# Reading a minibinder's interface with a ParB/Sulfiredoxin domain protein

We begin with a helical minibinder of 84 residues, set against a ParB/Sulfiredoxin domain-containing protein from Bacillota. All the structures and binding outcomes we discuss come from computation, and none from measurement.

Target sequence: MRIDRINTYDDNRFSQEALYQHGCYIVDGDAPVEIKIISQTEALIKGEEAYFDEVIEEFRFNAEHITNFYDESGKLIKKFKDVEVFKLDLDKIQPIQFFIDSDKLEAVKSFVNREEDVIIPVTIREDTNASLDGHTRLYLAYSLGFKYVYAYLSETFCGFDYFFDEARKRNIFTAKDLTLLTHDDYTVKWDKFCDEYYMSIECE

Starting binder: SVSNYSEDDILDAFKFAQRWKEDQGTFRGHFLYRLLRRIVLELSLEEIEQKLQKFVDEGKIKQKLKERIMIKVKIFKAEVEAEQ

A model of the two together, with the target as the first chain:
Amino acid sequence: MRIDRINTYDDNRFSQEALYQHGCYIVDGDAPVEIKIISQTEALIKGEEAYFDEVIEEFRFNAEHITNFYDESGKLIKKFKDVEVFKLDLDKIQPIQFFIDSDKLEAVKSFVNREEDVIIPVTIREDTNASLDGHTRLYLAYSLGFKYVYAYLSETFCGFDYFFDEARKRNIFTAKDLTLLTHDDYTVKWDKFCDEYYMSIECE
Amino acid sequence: SVSNYSEDDILDAFKFAQRWKEDQGTFRGHFLYRLLRRIVLELSLEEIEQKLQKFVDEGKIKQKLKERIMIKVKIFKAEVEAEQ
């Protein structure tokens, strides 16, 4: 079984909501499966039921807080261990990224309208809530004047401590400190930083 | 060298094979992309399957996930080797 996510926003096989939520998949090159988020922890799934378990697993890689999946009739298809989603003040969230791609920011503007649309995986280090992902959405929330977003606790990954420390060395402590770049500048600076990191952890 | 990375990082890189084209823009995605690229350059498909089978035997992933990962890894390895 091959599962491919649709990464565009103009596919008429799927709803716009699901496309913007990265919930649209093609199985074995021809079978559409759609996941559409309906609350902070719940989603609808449609398509061939034989594919649901595997597509849900792929979807949850970046959406662990979605724990309840229903079909179009409201039947519970799959449930995972509950994840608490909580309010978190923007000034309490420590980024681990430095740059924001202006092209990605423009894309995200079309589906972030209110605080409930921003749900960020965080971890606790040194009494701060470090964002593990979603930095473009954090920056947008700041630029829209939001005072808080929503978050859930998640596990760290390799390199987290390096990125956390590097962000703080660069005087990045909240979303307002992130640097908005043109796409071209973002690509150059992001690649340069990542190359430096990889050289720092690879054997000579 | 792949031997410098933890087994948890190697497993995460294999799971990332499902989405390497779509998630490269994040710190985590960029790291896992480069690790997966190193894995497919250093290891044969047989060695990769043996590592995935070890994770199945340890209960860390299900057999169906191993099979999905192998499909994407074969495609990715062919693409990376074509760039050489």

The binder's helix 2 lays Phe27 and Phe31 against a hydrophobic stretch of the target that includes Phe163, Trp190 and Tyr198. Helix 1 runs past the target's Arg5, Glu58 and Phe61, while helix 4 faces its first few residues and the acidic Glu54, Glu57 and Glu58. Each round mutates the best design so far, which we call the parent, and is compared with it.

## Aromatic contacts and salt bridges

Round 1 is G25W/R68H. The backbone of Gly25 hydrogen-bonds to target Tyr186, and Arg68 lies against target Ile3 and Glu54 while forming salt bridges to Glu57 and Glu58. Predicted binding is far weaker. No reliable pose emerges, so we cannot tell whether a crowded loop, lost charge pairing or both are responsible.

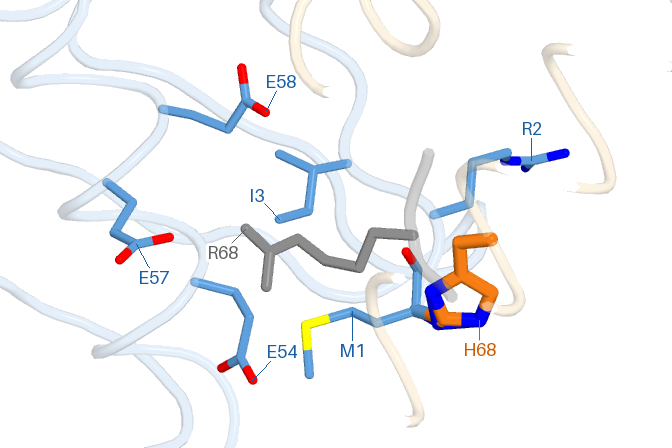
R68H among target Ile3, Glu54, Glu57 and Glu58, with the old side chain gray, the new one orange and target residues blue. These views use one predicted model apiece and draw its polar contacts as dashes; the text goes by what most predictions agree on, which may be fewer bonds.

In round 2 we have F27K/R34F. Phe27 rests on target Ile96, Gln97, Phe163 and Trp190; Arg34 pairs with target Asp195 and touches Tyr198. The variant badly underperforms in silico, and its placement is uncertain. Burying a lysine among hydrophobic groups is a plausible cost, though the mutations are not separated.

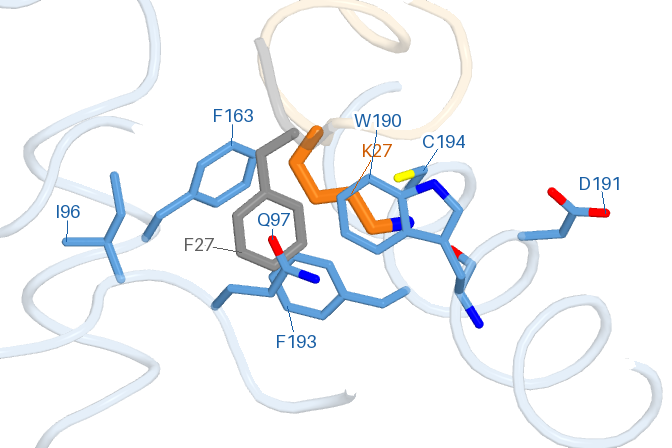
F27K near target Ile96, Phe163 and Trp190, with the variant overlaid on the earlier pose.

Round 3, D23E, adds a methylene to an aspartate that forms a salt bridge with target Arg5. This is predicted to be severely damaging, and it leaves no trustworthy pose. Since the charge is unchanged, side-chain length or local geometry probably matters here.

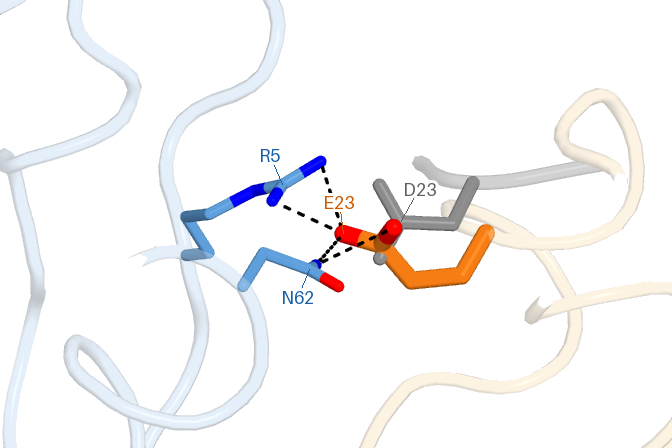
D23E beside target Arg5 and Asn62.

With R28I, round 4 replaces an arginine lying against target Phe61 and Phe157. The mutation is computed to be favorable, and the variant becomes the parent. Ile28 only grazes Phe157, but binder Asp12 now touches that ring and hydrogen-bonds to the backbone of target Cys158. The benefit may therefore be indirect.

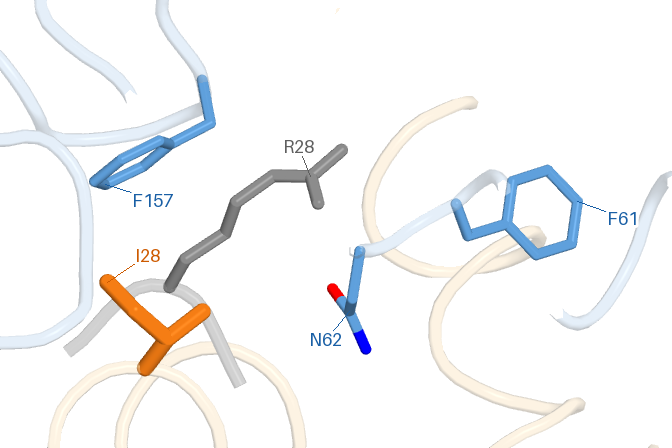
R28I with target Phe61, Asn62 and Phe157.

Round 5 makes I75V, where the parent's isoleucine leans on target Arg2. Predicted binding is weaker, so Ile75 stays. Valine hardly reaches Arg2, which suggests that contact with this arginine is worth having.

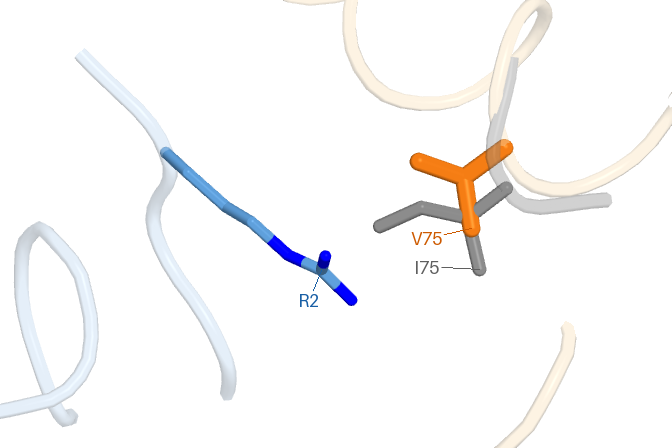
I75V next to target Arg2.

Round 6 brings F27L/R34A. In this parent, Phe27 contacts target Gln97, Phe163 and Trp190, while Arg34 touches target Cys194 and pairs with Asp195. The variant outperforms the parent in silico, and both mutations carry forward.

The binder shifts, and Leu27 reaches target Ile96, Phe157 and Tyr198 as well as the old partners. Ala34 just brushes Tyr198. Binder Asn4 and Tyr5 engage target Glu202, while binder Asp12 loses its recent contacts. Smaller side chains may let helix 2 settle differently, but neither mutation can claim the credit alone.

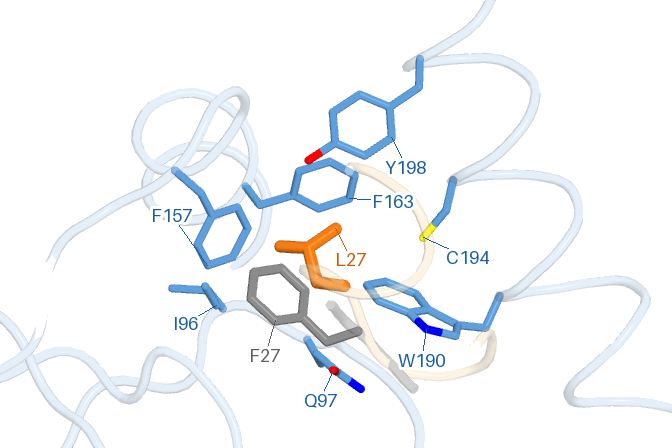
F27L among target Ile96, Phe157, Phe163, Trp190 and Tyr198, with the old binder overlaid on the new pose.

## Along helices 2 and 4

For round 7, consider A34T/R68L. Ala34 has only that light contact with target Tyr198, and Arg68 still bridges to target Glu57 and Glu58. The pair is computed to be strongly unfavorable. Thr34 meets target Tyr198 and Met199, and Leu68 lies against target Met1, Arg2, Ile3 and Glu54. The salt bridges are gone, however, and the added packing probably cannot replace them.

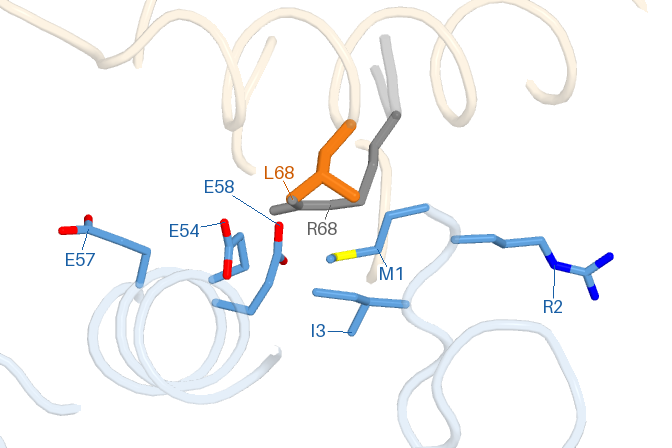
R68L with target Met1, Arg2, Ile3, Glu54, Glu57 and Glu58.

Round 8 is S3Y/K72Y. Ser3 has no lasting contact with the target, and Lys72 only skims target Asp4. Predicted binding is essentially unchanged, and we keep the parent. Tyr3 finds no steady partner. Tyr72 touches target Arg2 and hydrogen-bonds to Asp4 and the Ile3 backbone, and binder Gln18 gains hydrogen bonds too. Extra contacts, then, need not improve a prediction.

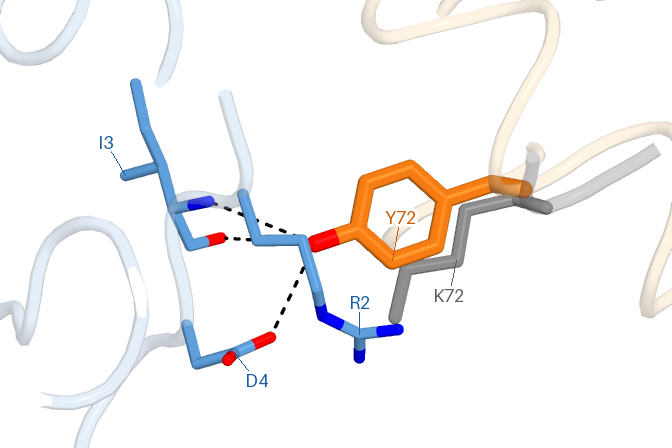
K72Y alongside target Arg2, Ile3 and Asp4.

In round 9, H30I replaces a histidine that hydrogen-bonds to target Asp191 and Asp195 and sits against Cys194 and Tyr198. The variant underperforms in silico by a wide margin. The pose moves, with Ile30 reaching target Phe163, Trp190 and Tyr197, and the binder's N-terminus lets go of target Glu202. Histidine's polar bonds may help hold helix 2 in register.

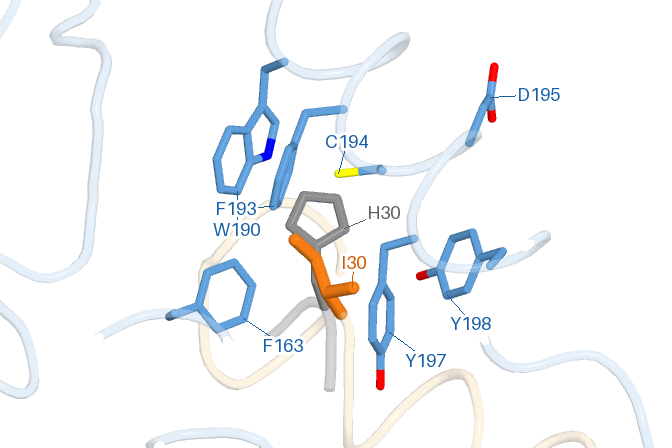
H30I among target Phe163, Trp190, Cys194, Asp195 and Tyr198.

Round 10 reverses charges with K62E/R68E. Lys62 sits near the similarly charged target Lys78, and Arg68 pairs with target Glu57 and Glu58. The combination is predicted to be highly damaging. Glu62 now lies near another like charge, target Glu54, while Glu68 touches only target Met1, and helix 1 loses contacts with target Glu58 and Phe61. Repulsion from the acidic patch is the likely explanation.

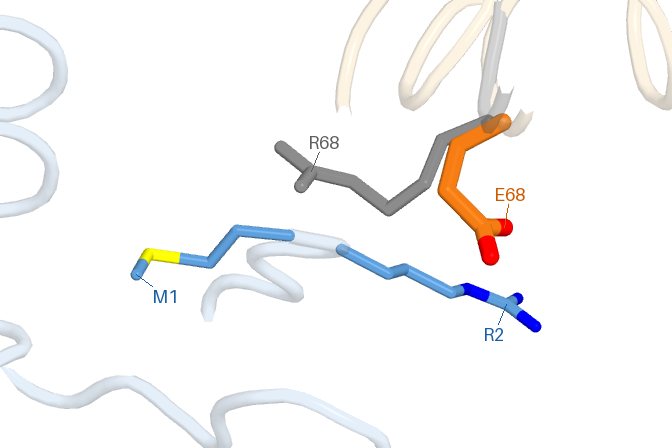
R68E near target Met1 and Arg2, with the old binder overlaid on the new pose.

Round 11, I28R, puts arginine back where isoleucine now rests on target Phe157. Predicted binding is stronger, and this becomes the parent. Arg28 spans target Phe61 and Phe157, although binder Gly25 and Leu27 give up backbone hydrogen bonds. Recall that the opposite swap is favored in round 4. F27L/R34A and a shift in pose come in between, so the preference here seems to depend on its surroundings.

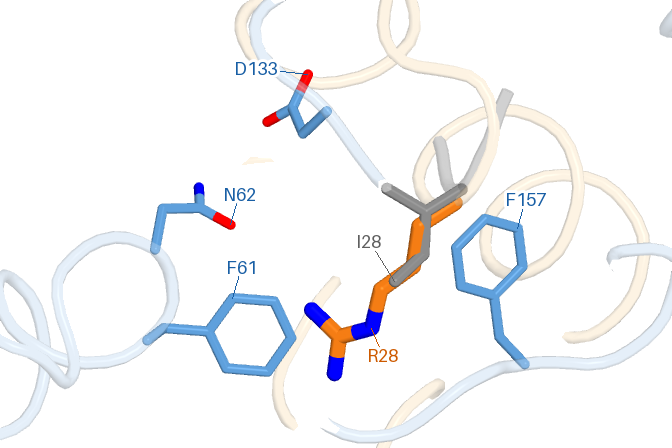
I28R with target Phe61, Asn62, Asp133 and Phe157.

Round 12 takes R28F/R68K. Arg28 lies across target Phe61 and Phe157; Arg68 touches target Met1, Ile3 and Glu54 and bridges to Glu57 and Glu58. Here predicted binding is much weaker. Phe28 keeps the same aromatic partners, but Lys68 makes only glancing contact with Met1 and Ile3, and the bridges disappear. Positive charge alone may not substitute for arginine's reach and broad guanidinium group, though Phe28 could also contribute.

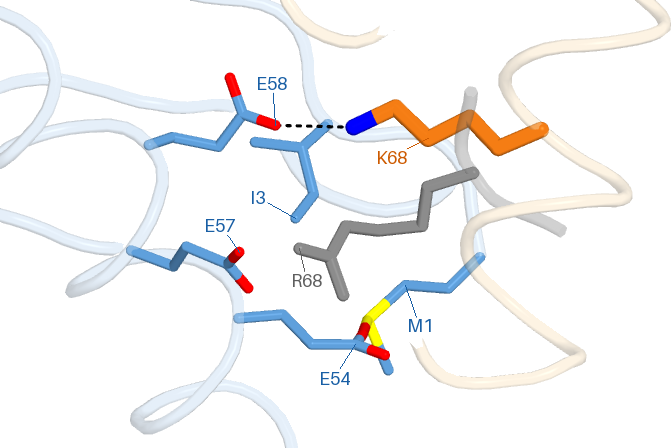
R68K among target Met1, Ile3, Glu54, Glu57 and Glu58.

## The binder's N-terminus and hydrophobic face

In round 13, Y5L changes a tyrosine that rests against target Glu202 and Cys203 and hydrogen-bonds to the Ile201 backbone. The mutation is computed to be very unfavorable. Leu5 scarcely meets Ile201, and binder Ser1 and Asn4 lose their hydrogen bonds to Glu202. The tyrosine seems to secure this whole segment against the target's tail.

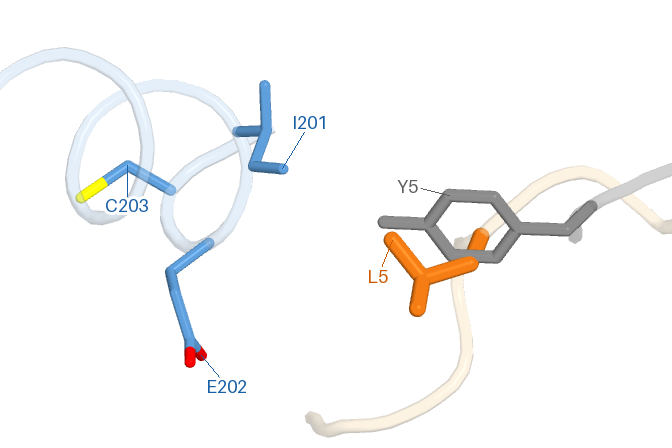
Y5L beside target Ile201, Glu202 and Cys203.

Round 14 is L27G/F31L. Leu27 sits among target Ile96, Phe157, Phe163, Trp190, Cys194 and Tyr198, and Phe31 contacts target Cys158 and Tyr198. In silico, the variant falls far below the parent. Gly27 retains only faint contacts, Leu31 now reaches target Phe157 and Phe163, and the binder's N-terminus again releases target Glu202. Removing the side chain at 27 probably leaves a gap that this rearrangement cannot make up for.

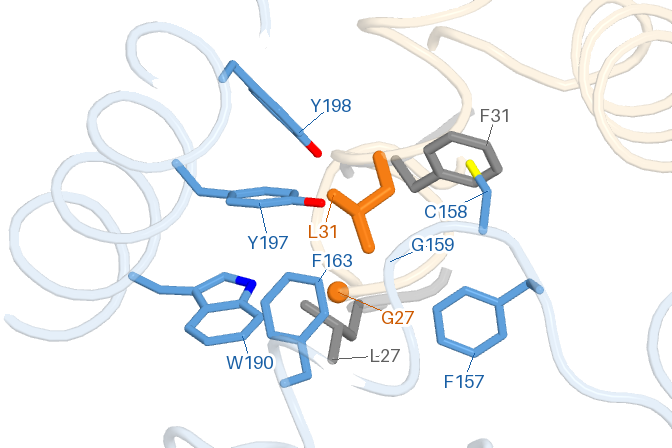
L27G/F31L with target Phe157, Cys158, Phe163, Trp190 and Tyr198.

## Around the acidic patch and the aromatic pocket

With L65F, round 15 enlarges a leucine that lightly touches target Glu57 and Glu58. Predicted binding weakens. Phe65 settles against Glu57, but the salt bridge to target Arg5 passes from binder Asp23 to Glu22, and binder Lys64 parts from target Glu54. The larger ring may nudge its neighbors out of place.

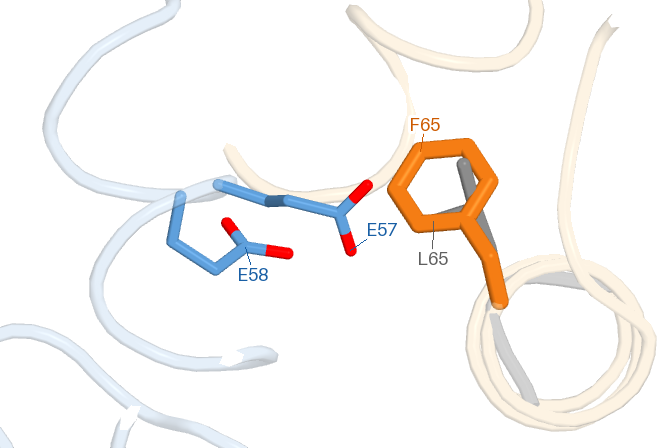
L65F next to target Glu57 and Glu58.

Round 16 makes K64S, at the lysine that pairs with target Glu54. The mutation is predicted to be tolerated, with no clear change, and the parent stays. Ser64 hardly contacts Glu54, so this salt bridge appears dispensable, and its loss alone is unlikely to explain the previous round.

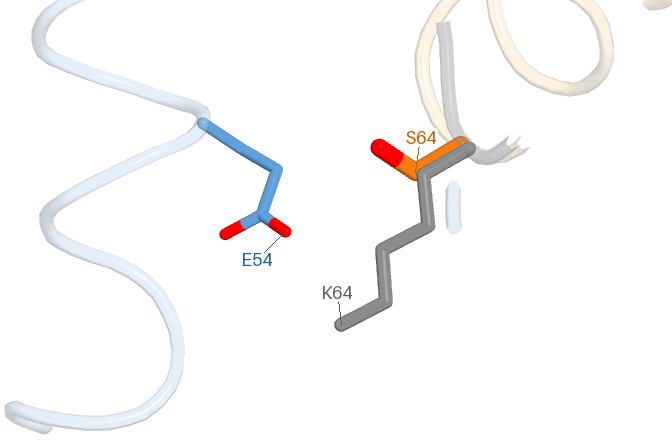
K64S beside target Glu54.

Round 17 combines L27Y/I71V. Leu27 occupies the pocket around target Phe163 and Trp190, and Ile71 leans on target Arg2. The variant greatly underperforms in silico. Val71 still touches Arg2. Tyr27 hydrogen-bonds to the backbone of target Phe157 and reaches Leu132 and Phe160, but leaves Trp190 and Cys194. A long, polar-tipped ring may suit this pocket less well than leucine, although it is not tested alone.

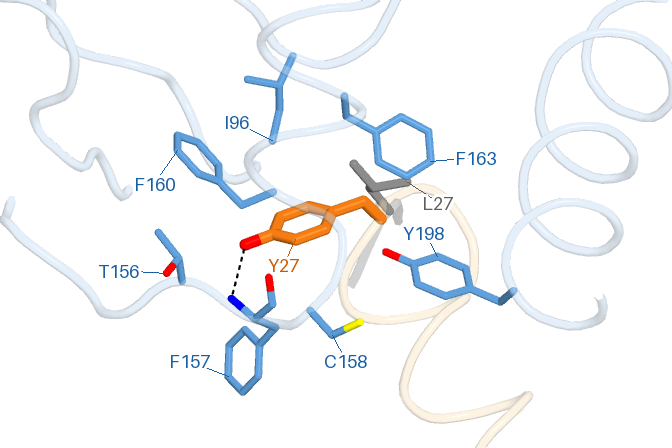
L27Y among target Ile96, Phe157, Phe160, Phe163 and Tyr198.

In round 18 we have R19S/I75E. Arg19 forms a salt bridge with target Glu58, hydrogen-bonds to its backbone and lies on Phe61, while Ile75 now only grazes target Arg2. The pair is predicted to be advantageous, and both mutations are kept. Ser19 has no persistent partner, whereas Glu75 forms a salt bridge with Arg2. That pairing is a plausible source of the gain and agrees with round 5, but we cannot separate it from the change at 19.

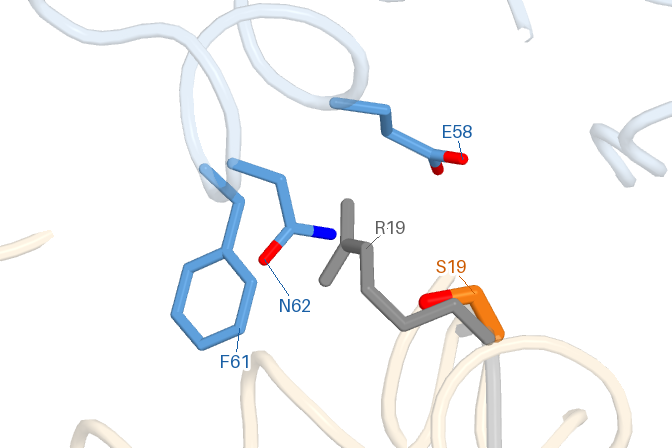
R19S near target Glu58, Phe61 and Asn62.

## The whole interface

The best design of the series is the round 18 variant: SVSNYSEDDILDAFKFAQSWKEDQGTLRGHFLYALLRRIVLELSLEEIEQKLQKFVDEGKIKQKLKERIMIKVKEFKAEVEAEQ

It differs from the start by R19S/F27L/R34A/I75E. Its predicted binding is far stronger, and its interface is modelled with confidence.

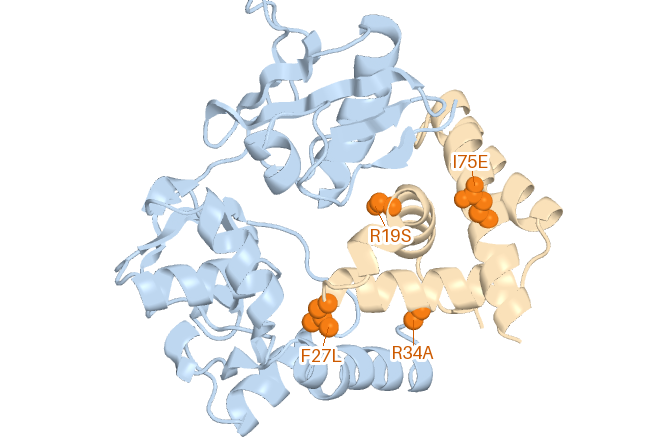
The final complex, with the target pale blue, the binder pale orange and side chains that differ from the start as orange spheres.

So what does this target want from a binder? On helix 2, the predictions favor a medium-sized hydrophobic residue, leucine, at position 27, in the pocket lined by target Phe157, Phe163, Trp190 and Tyr198. They favor it together with a small Ala34, with Phe31 packing alongside and His30 bonding to target Asp191 and Asp195. In that setting, arginine is preferred to isoleucine at 28.

Around this core, the predictions favor closely matched polar partners: binder Arg68 for target Glu57 and Glu58, the short binder Asp23 for target Arg5, and binder Tyr5 for the target's tail. Binder Glu75 facing target Arg2 is favored in company with Ser19. Positions 3, 64 and 72 appear more forgiving.

As for what to avoid, every variant that replaces Arg68 is computed to fare far worse, as are those with lysine, glycine or tyrosine at 27, though each carries a second mutation. Single mutations argue against glutamate at 23, isoleucine at 30 and leucine at 5, and less sharply against phenylalanine at 65 and valine at 75. Across this surface, the predictions favor side chains whose length and shape fit the site as well as their charge does.